Biochemist: What are the two sequences?

The target, a YqgF/RNase H-like domain-containing protein, is: MAHILSLDLGTSHIGVAVYTDGGGTFSLNELAFDDKFQLVDKITTLIEEYSISVVVVGDMGKHKLPRLFNFVLQRLQDKTSVTVSIIPEHLSTKQVEKNNGSHSQAAVEILTDYLGSV

The starting design, a 69-residue minibinder, is: SEEELRRRAERLVEEVLKYLTPEEQKELRAAFERFEERVEKAGDRAEREIRRFIELLEDVLAFFKAENQ

Backbone model:
């Protein structure tokens, strides 16, 4: 069974969750970043640590810098063997805020949606 | 040399900026400032830091040229 990393790409923090065979879905500490161009190194470390083969990203529809995030995803695919999947946005920003969720809780929701669709 | 590598990084930043929106340019300029701080603190590792940043800039340039073409 593939191990899956989900990411909620915020402006200053990135929510992180993982699915492992036998361990199920769990959140990890958010990644704090202030250099979006260096983000790939941080994500690559997680991919190696958890033996990730699939990275899932939520399409929130409000990213100010969509091309920068696309660059991050492309470089990640170039530097690692992971498959990247984008989950279409079906939740409003208000529903995520209503759940009083952190970015990592949003990443759990993204991962849960992905797992329900396969 | 370190100085030649720094000049190469600076030239690459200027080239990349041509393909970026103002908001993206702000992020790249911030990244360059953080890069300069890392190099200043790097001591013997300065050339390694600069080469890593050059590789990043080359990847950024290739990506954004393709997006604009």
């Amino acid at each position: 069974m593939a191990h899956i990393l989900s990411l909620d790409l915020g402006t200053s923090h990135i929510g992180v969750a993982v699915y492992t065979d036998g361990g199920g879905t769990f959140s990890l500490n958010e990644l704090a970043f202030d250099d979006k161009f260096q983000l790939v190194d941080k994500i690559t470390t997680l991919i190696e640590e958890y033996s990730i083969s699939v990275v899932v990203v939520g399409d929130m529809g409000k990213h100010k810098l969509p091309r920068l995030f696309n660059f991050v995803l492309q470089r990640l695919q170039d530097k690692t063997s992971v498959t990247v999947s984008i989950i279409p946005e079906h939740l409003s920003t208000k529903q995520v805020e209503k759940n009083n969720g952190s970015h990592s809780q949003a990443a759990v929701e993204i991962l849960t949606d992905y797992l329900g669709s396969v | 040399s370190e100085e030649e590598l720094r000049r190469r990084a600076e030239r690459l930043v200027e080239e990349v900026l041509k393909y970026l929106t103002p908001e993206e340019q702000k992020e790249l300029r911030a990244a360059f400032e953080r890069f300069e701080e890392r190099v200043e603190k790097a001591g013997d590792r300065a050339e390694r830091e600069i080469r890593r940043f050059i590789e990043l800039l080359e990847d950024v340039l290739a990506f954004f040229k393709a997006e604009n073409q």

Where do they meet?

Structural biologist: The structures and the effect of every sequence change are computed, not measured. The target offers a hydrophobic patch of Phe37, Leu68 and Phe71, bordered by charged residues: Asp34, Asp35, Lys36, Asp41, Arg67 and Arg75. The binder has three helices and covers this site mainly with the second and third.

Biochemist: What happens with Lys41 to Ala, in the binder's second helix?

Structural biologist: It is predicted to weaken binding greatly, so the parent stays. Neither side chain makes steady contact with the target. Packing against target Arg75 passes from binder Leu56 to Asp59, but that hardly explains so large a loss.

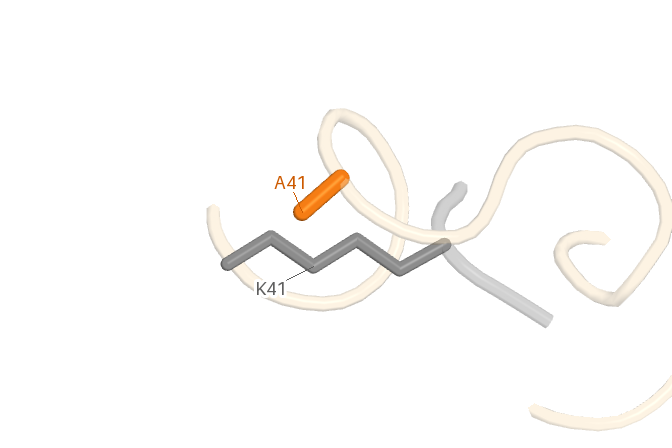
Binder Lys41 to Ala, with no target residue near enough to draw; close-ups show the old side chain in gray, the new in orange and any target residues in blue. Here and below, any dashes link polar atoms that lie close in one sampled model; a bond that most other predictions lack is treated as absent in the text.

Biochemist: And Leu56 to Pro, in the third helix?

Structural biologist: Predicted binding weakens sharply, and leucine stays. Leu56 rests against target Phe37, Phe71 and Arg75, whereas the mutant cannot be placed reliably. Proline lacks both leucine's reach and a backbone amide hydrogen, so it probably disrupts the helix as well as the packing.

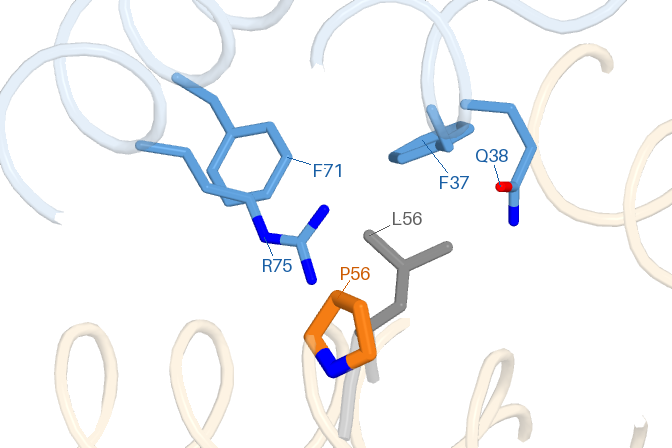
Binder Leu56 to Pro, overlaid on the parent's pose, with target Phe37, Gln38, Phe71 and Arg75.

Biochemist: What about Glu3 to Pro, in the first helix?

Structural biologist: This substitution is predicted to strengthen binding, and the mutant becomes the parent. Neither residue has a steady target contact, so the interface offers no explanation. Proline often suits the first turn of a helix, where its missing amide hydrogen is not needed, and it may steady the fold here.

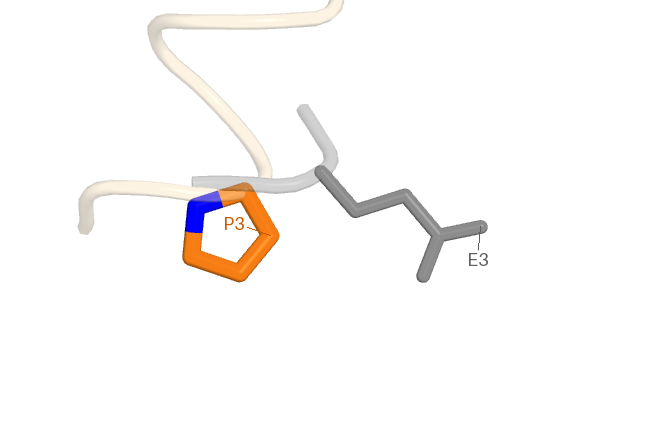
Binder Glu3 to Pro, with no target residue close enough to show.

Biochemist: How does Glu40 to Ala, late in the second helix, fare?

Structural biologist: Binding is predicted to strengthen, so Ala40 joins Pro3 in the parent. Position 40 has no lasting contact with the target before or after, although binder Glu27 now packs against target Asp35. Alanine favors helices and might help indirectly by stabilizing the one that carries Glu27.

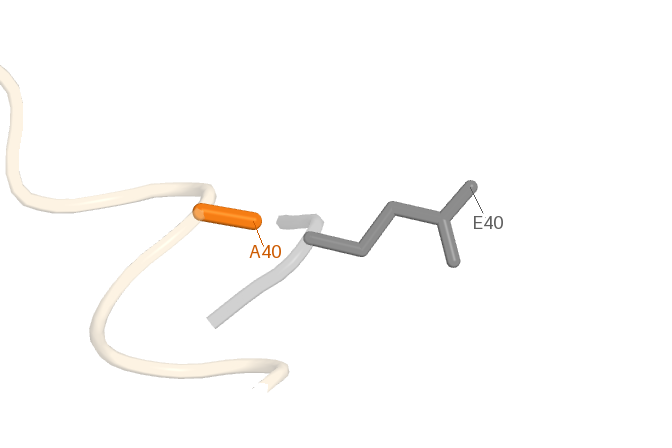
Binder Glu40 to Ala, too far from the target for any of its residues to appear.

Biochemist: And Glu33 to Arg, in the same helix?

Structural biologist: Predicted binding is about the same, and the parent keeps Glu33. Neither side chain engages the target steadily, which may be why reversing the charge matters so little.

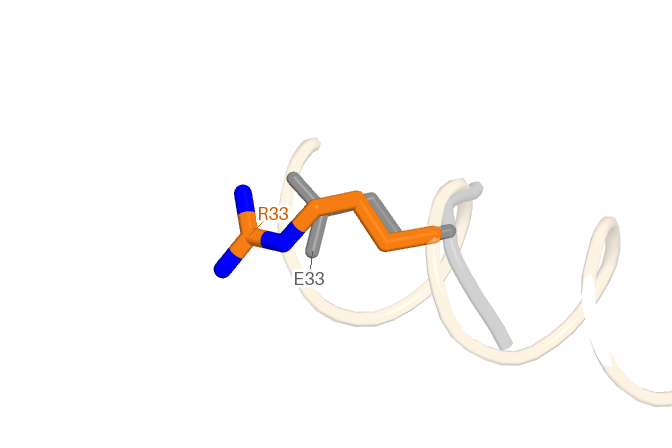
Binder Glu33 to Arg, with no target residue within drawing range.

Biochemist: What does Ala30 to Arg do, a turn earlier?

Structural biologist: It leaves predicted binding essentially unchanged and is not kept. Ala30 only grazes target Asp35, while arginine lies against target Asp34 and hydrogen bonds to its backbone. The cost of ordering a long, flexible side chain may cancel what those contacts add.

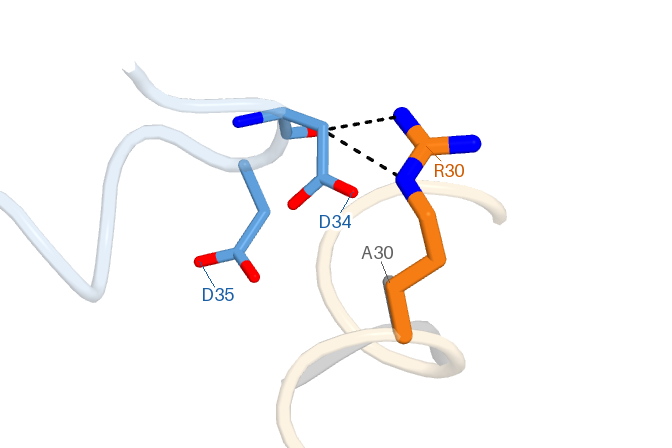
Binder Ala30 to Arg, beside target Asp34 and Asp35.

Biochemist: What about Phe63 to Gln, in the third helix?

Structural biologist: That is predicted to weaken binding severely, so Phe63 stays. Its ring lies against target Asn70, Phe71 and Gln74, and the mutant has no dependable binding orientation. A polar, flexible glutamine is probably a poor replacement for a broad aromatic face against this target helix.

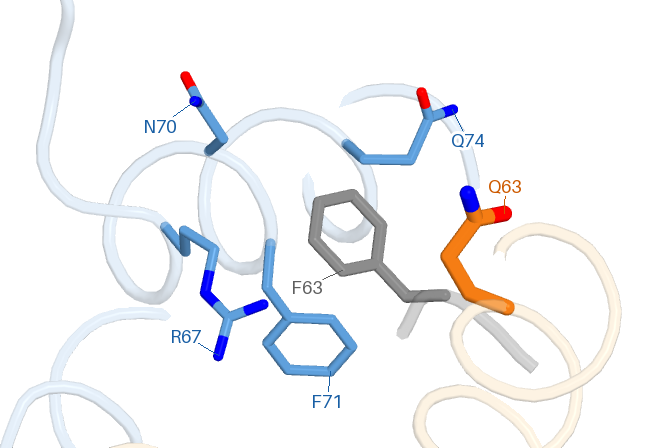
Binder Phe63 to Gln, overlaid on the parent's pose, with target Arg67, Asn70, Phe71 and Gln74.

Biochemist: And Val60 to Ala, in that helix too?

Structural biologist: Modelled binding holds about level, and the parent retains valine. Val60 touches target Phe37 and Phe71. Alanine reaches only Phe71, but binder Phe64 now packs against that ring as well, perhaps making up for the smaller side chain.

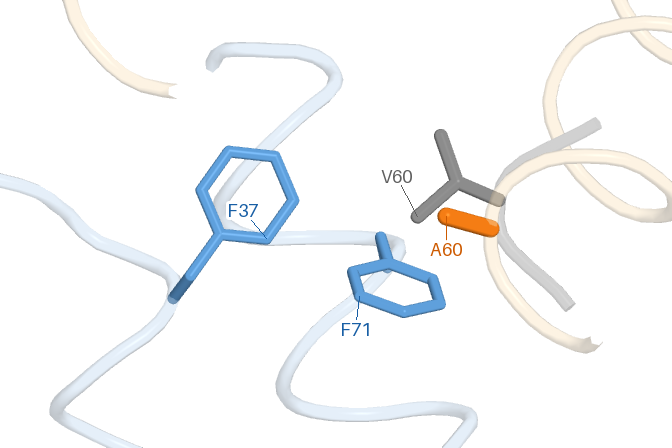
Binder Val60 to Ala, with target Phe37 and Phe71.

Biochemist: What comes of Glu55 to Asp, also in the third helix?

Structural biologist: No real change in binding is predicted, so Glu55 remains. Both acids merely brush target Arg75, and shortening the side chain seems to remove little of value.

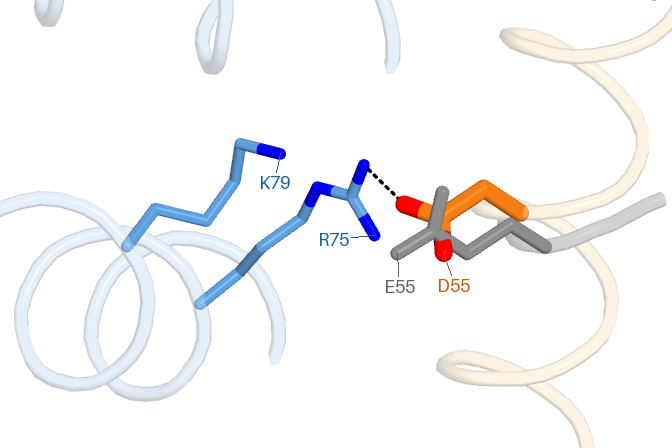
Binder Glu55 to Asp, near target Arg75 and Lys79.

Biochemist: How about Glu2 to Leu, at the start of the first helix?

Structural biologist: The prediction is much weaker binding, and the substitution is dropped. Neither residue holds a steady target contact, yet the binder sits differently on the target. A new hydrophobic side chain might favor another arrangement, but the contacts do not establish a cause.

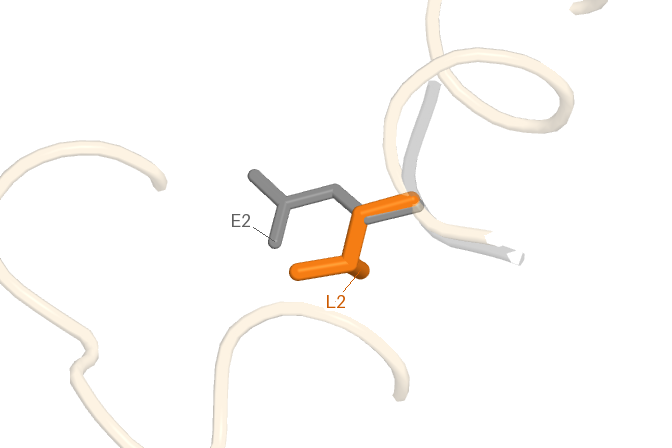
Binder Glu2 to Leu, with the parent overlaid on the mutant's pose and no target residue near enough to draw.

Biochemist: Back at position 55, what does Glu55 to Ala do?

Structural biologist: The mutant is expected to bind about as well as the parent, which stays. Alanine, like glutamate, only skims target Arg75, while binder Asp59 gains packing against that arginine. Together with the aspartate mutant, this suggests that position 55 needs neither length nor charge.

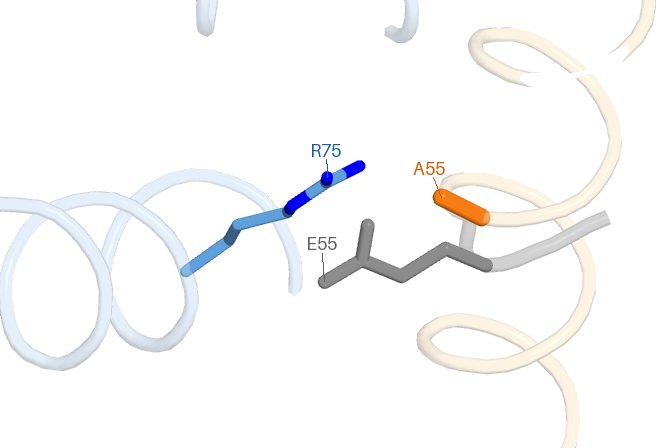
Binder Glu55 to Ala, near target Arg75.

Biochemist: And Glu27 to Tyr, in the second helix?

Structural biologist: It is predicted to weaken binding markedly, so glutamate stays. Glu27 packs against target Asp35, Lys36 and Leu68, forming both a salt bridge and a backbone hydrogen bond with Lys36. Tyrosine touches target Lys36, Leu65 and Leu68 but makes neither polar link. Binder Arg34 also trades its salt bridge to target Asp35 for simple packing. Binder Arg38 gains a salt bridge to that aspartate, and binder Asn68 a hydrogen bond to target Arg67, but these apparently cannot replace the lost pairings.

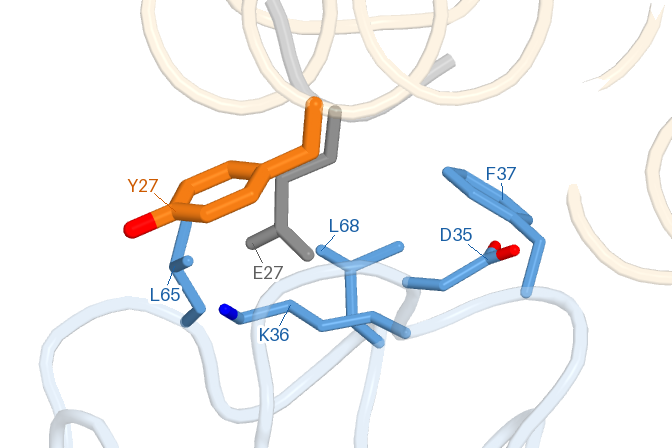
Binder Glu27 to Tyr, with target Asp35, Lys36, Phe37, Leu65 and Leu68.

Biochemist: What about Arg34 to Gln, further along that helix?

Structural biologist: Predicted binding weakens, and arginine is retained. Binder Arg34 forms salt bridges with Asp34 and Asp35 in a target loop. Glutamine still packs against Asp34 but loses both bridges, and binder Glu27 loses contact with target Asp35. This acidic loop seems to prefer a positive partner.

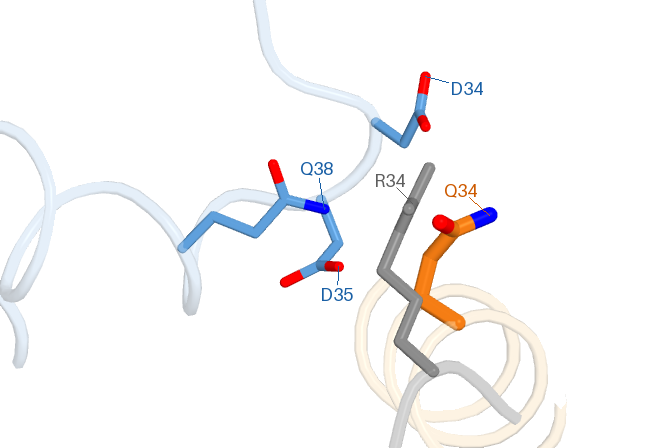
Binder Arg34 to Gln, with target Asp34, Asp35 and Gln38.

Biochemist: How does Val60 to Ser compare with the parent?

Structural biologist: Binding is predicted to weaken drastically, so Val60 stays. Where valine sits against target Phe37 and Phe71, serine yields no trustworthy complex. Since the similarly small alanine is tolerated, the likely problem is polarity: a hydroxyl is costly to bury without a hydrogen bond partner. Serine's lower helix propensity may contribute.

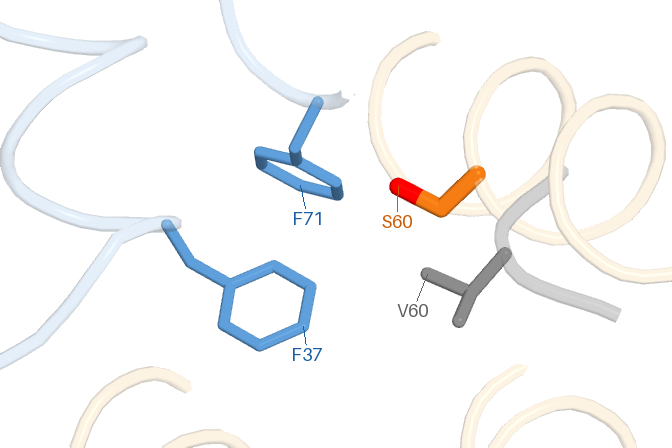
Binder Val60 to Ser, with target Phe37 and Phe71.

Biochemist: And Glu24 to Leu, early in the second helix?

Structural biologist: Computed binding is far weaker, and the parent is unchanged. Glu24 forms a salt bridge with target Arg67 and rests against target Leu68, while the mutant's placement is uncertain. Leucine could offer hydrophobic contact but cannot pair with arginine, so the lost charge is a plausible cause.

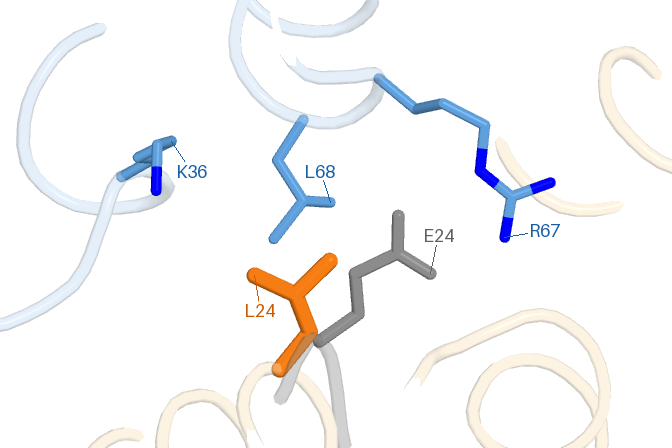
Binder Glu24 to Leu, overlaid on the parent's pose, with target Lys36, Arg67 and Leu68.

Biochemist: What happens with Asp59 to Ala, in the third helix?

Structural biologist: This is predicted to weaken binding greatly, and it is not carried forward. Asp59 lies against target Phe71 and forms a salt bridge with target Arg75; with alanine, no reliable docking emerges. Removing the acid at position 55 makes little difference, which suggests that the direct pairing matters more than nearby negative charge.

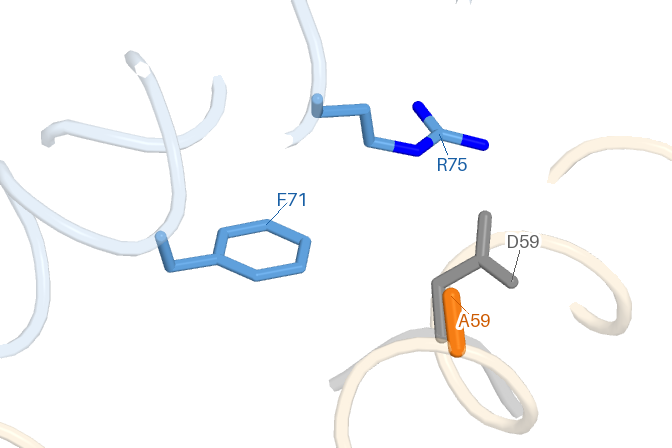
Binder Asp59 to Ala, overlaid on the parent's pose, with target Phe71 and Arg75.

Biochemist: Which design comes out best overall?

Structural biologist: The one carrying Glu3 to Pro and Glu40 to Ala. It is predicted to bind much more strongly than the start, with a confidently modelled interface, although neither substitution makes steady contact with the target.

Its sequence is: SEPELRRRAERLVEEVLKYLTPEEQKELRAAFERFEERVAKAGDRAEREIRRFIELLEDVLAFFKAENQ

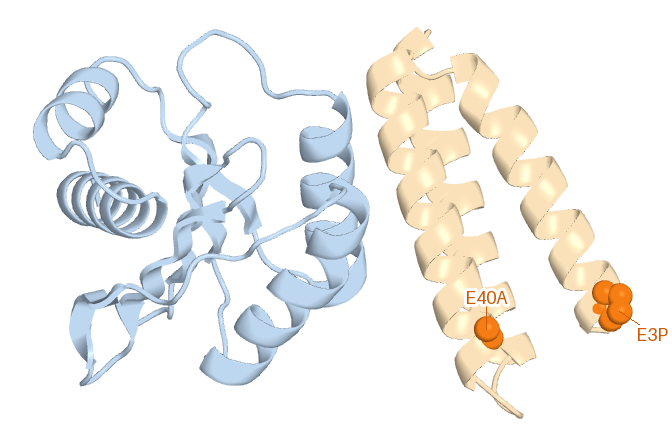
The whole final complex, with the target in pale blue, the binder in pale orange, and binder Pro3 and Ala40 as orange spheres.

Biochemist: So what does this target want from a binder?

Structural biologist: The predictions favor a hydrophobic center bordered by matched charges. Binder Leu56, Val60 and Phe63 cover the area around target Phe37 and Phe71, with leucine favored over proline at 56, valine or alanine acceptable at 60, and an aromatic ring favored over glutamine at 63. Binder Leu28 and Ala31 also meet target Phe37, Tyr19 and Phe64 meet target Arg67, and Arg52 pairs with target Asp41, though no mutant tests these.

Around that center, the predictions favor acids at binder positions 24, 27 and 59, facing target Arg67, Lys36 and Arg75 respectively, and arginine at 34, facing target Asp34 and Asp35. Binder positions 30, 33 and 55 tolerate the substitutions tried, without gain. Away from the interface, Pro3 and Ala40 are favored, possibly for supporting the helices, while Glu2 to Leu and Lys41 to Ala warn that distant positions are not automatically free to change. At the interface, the predictions argue against proline within a helix, polar side chains on the hydrophobic patch, and neutral replacements for those four paired charges.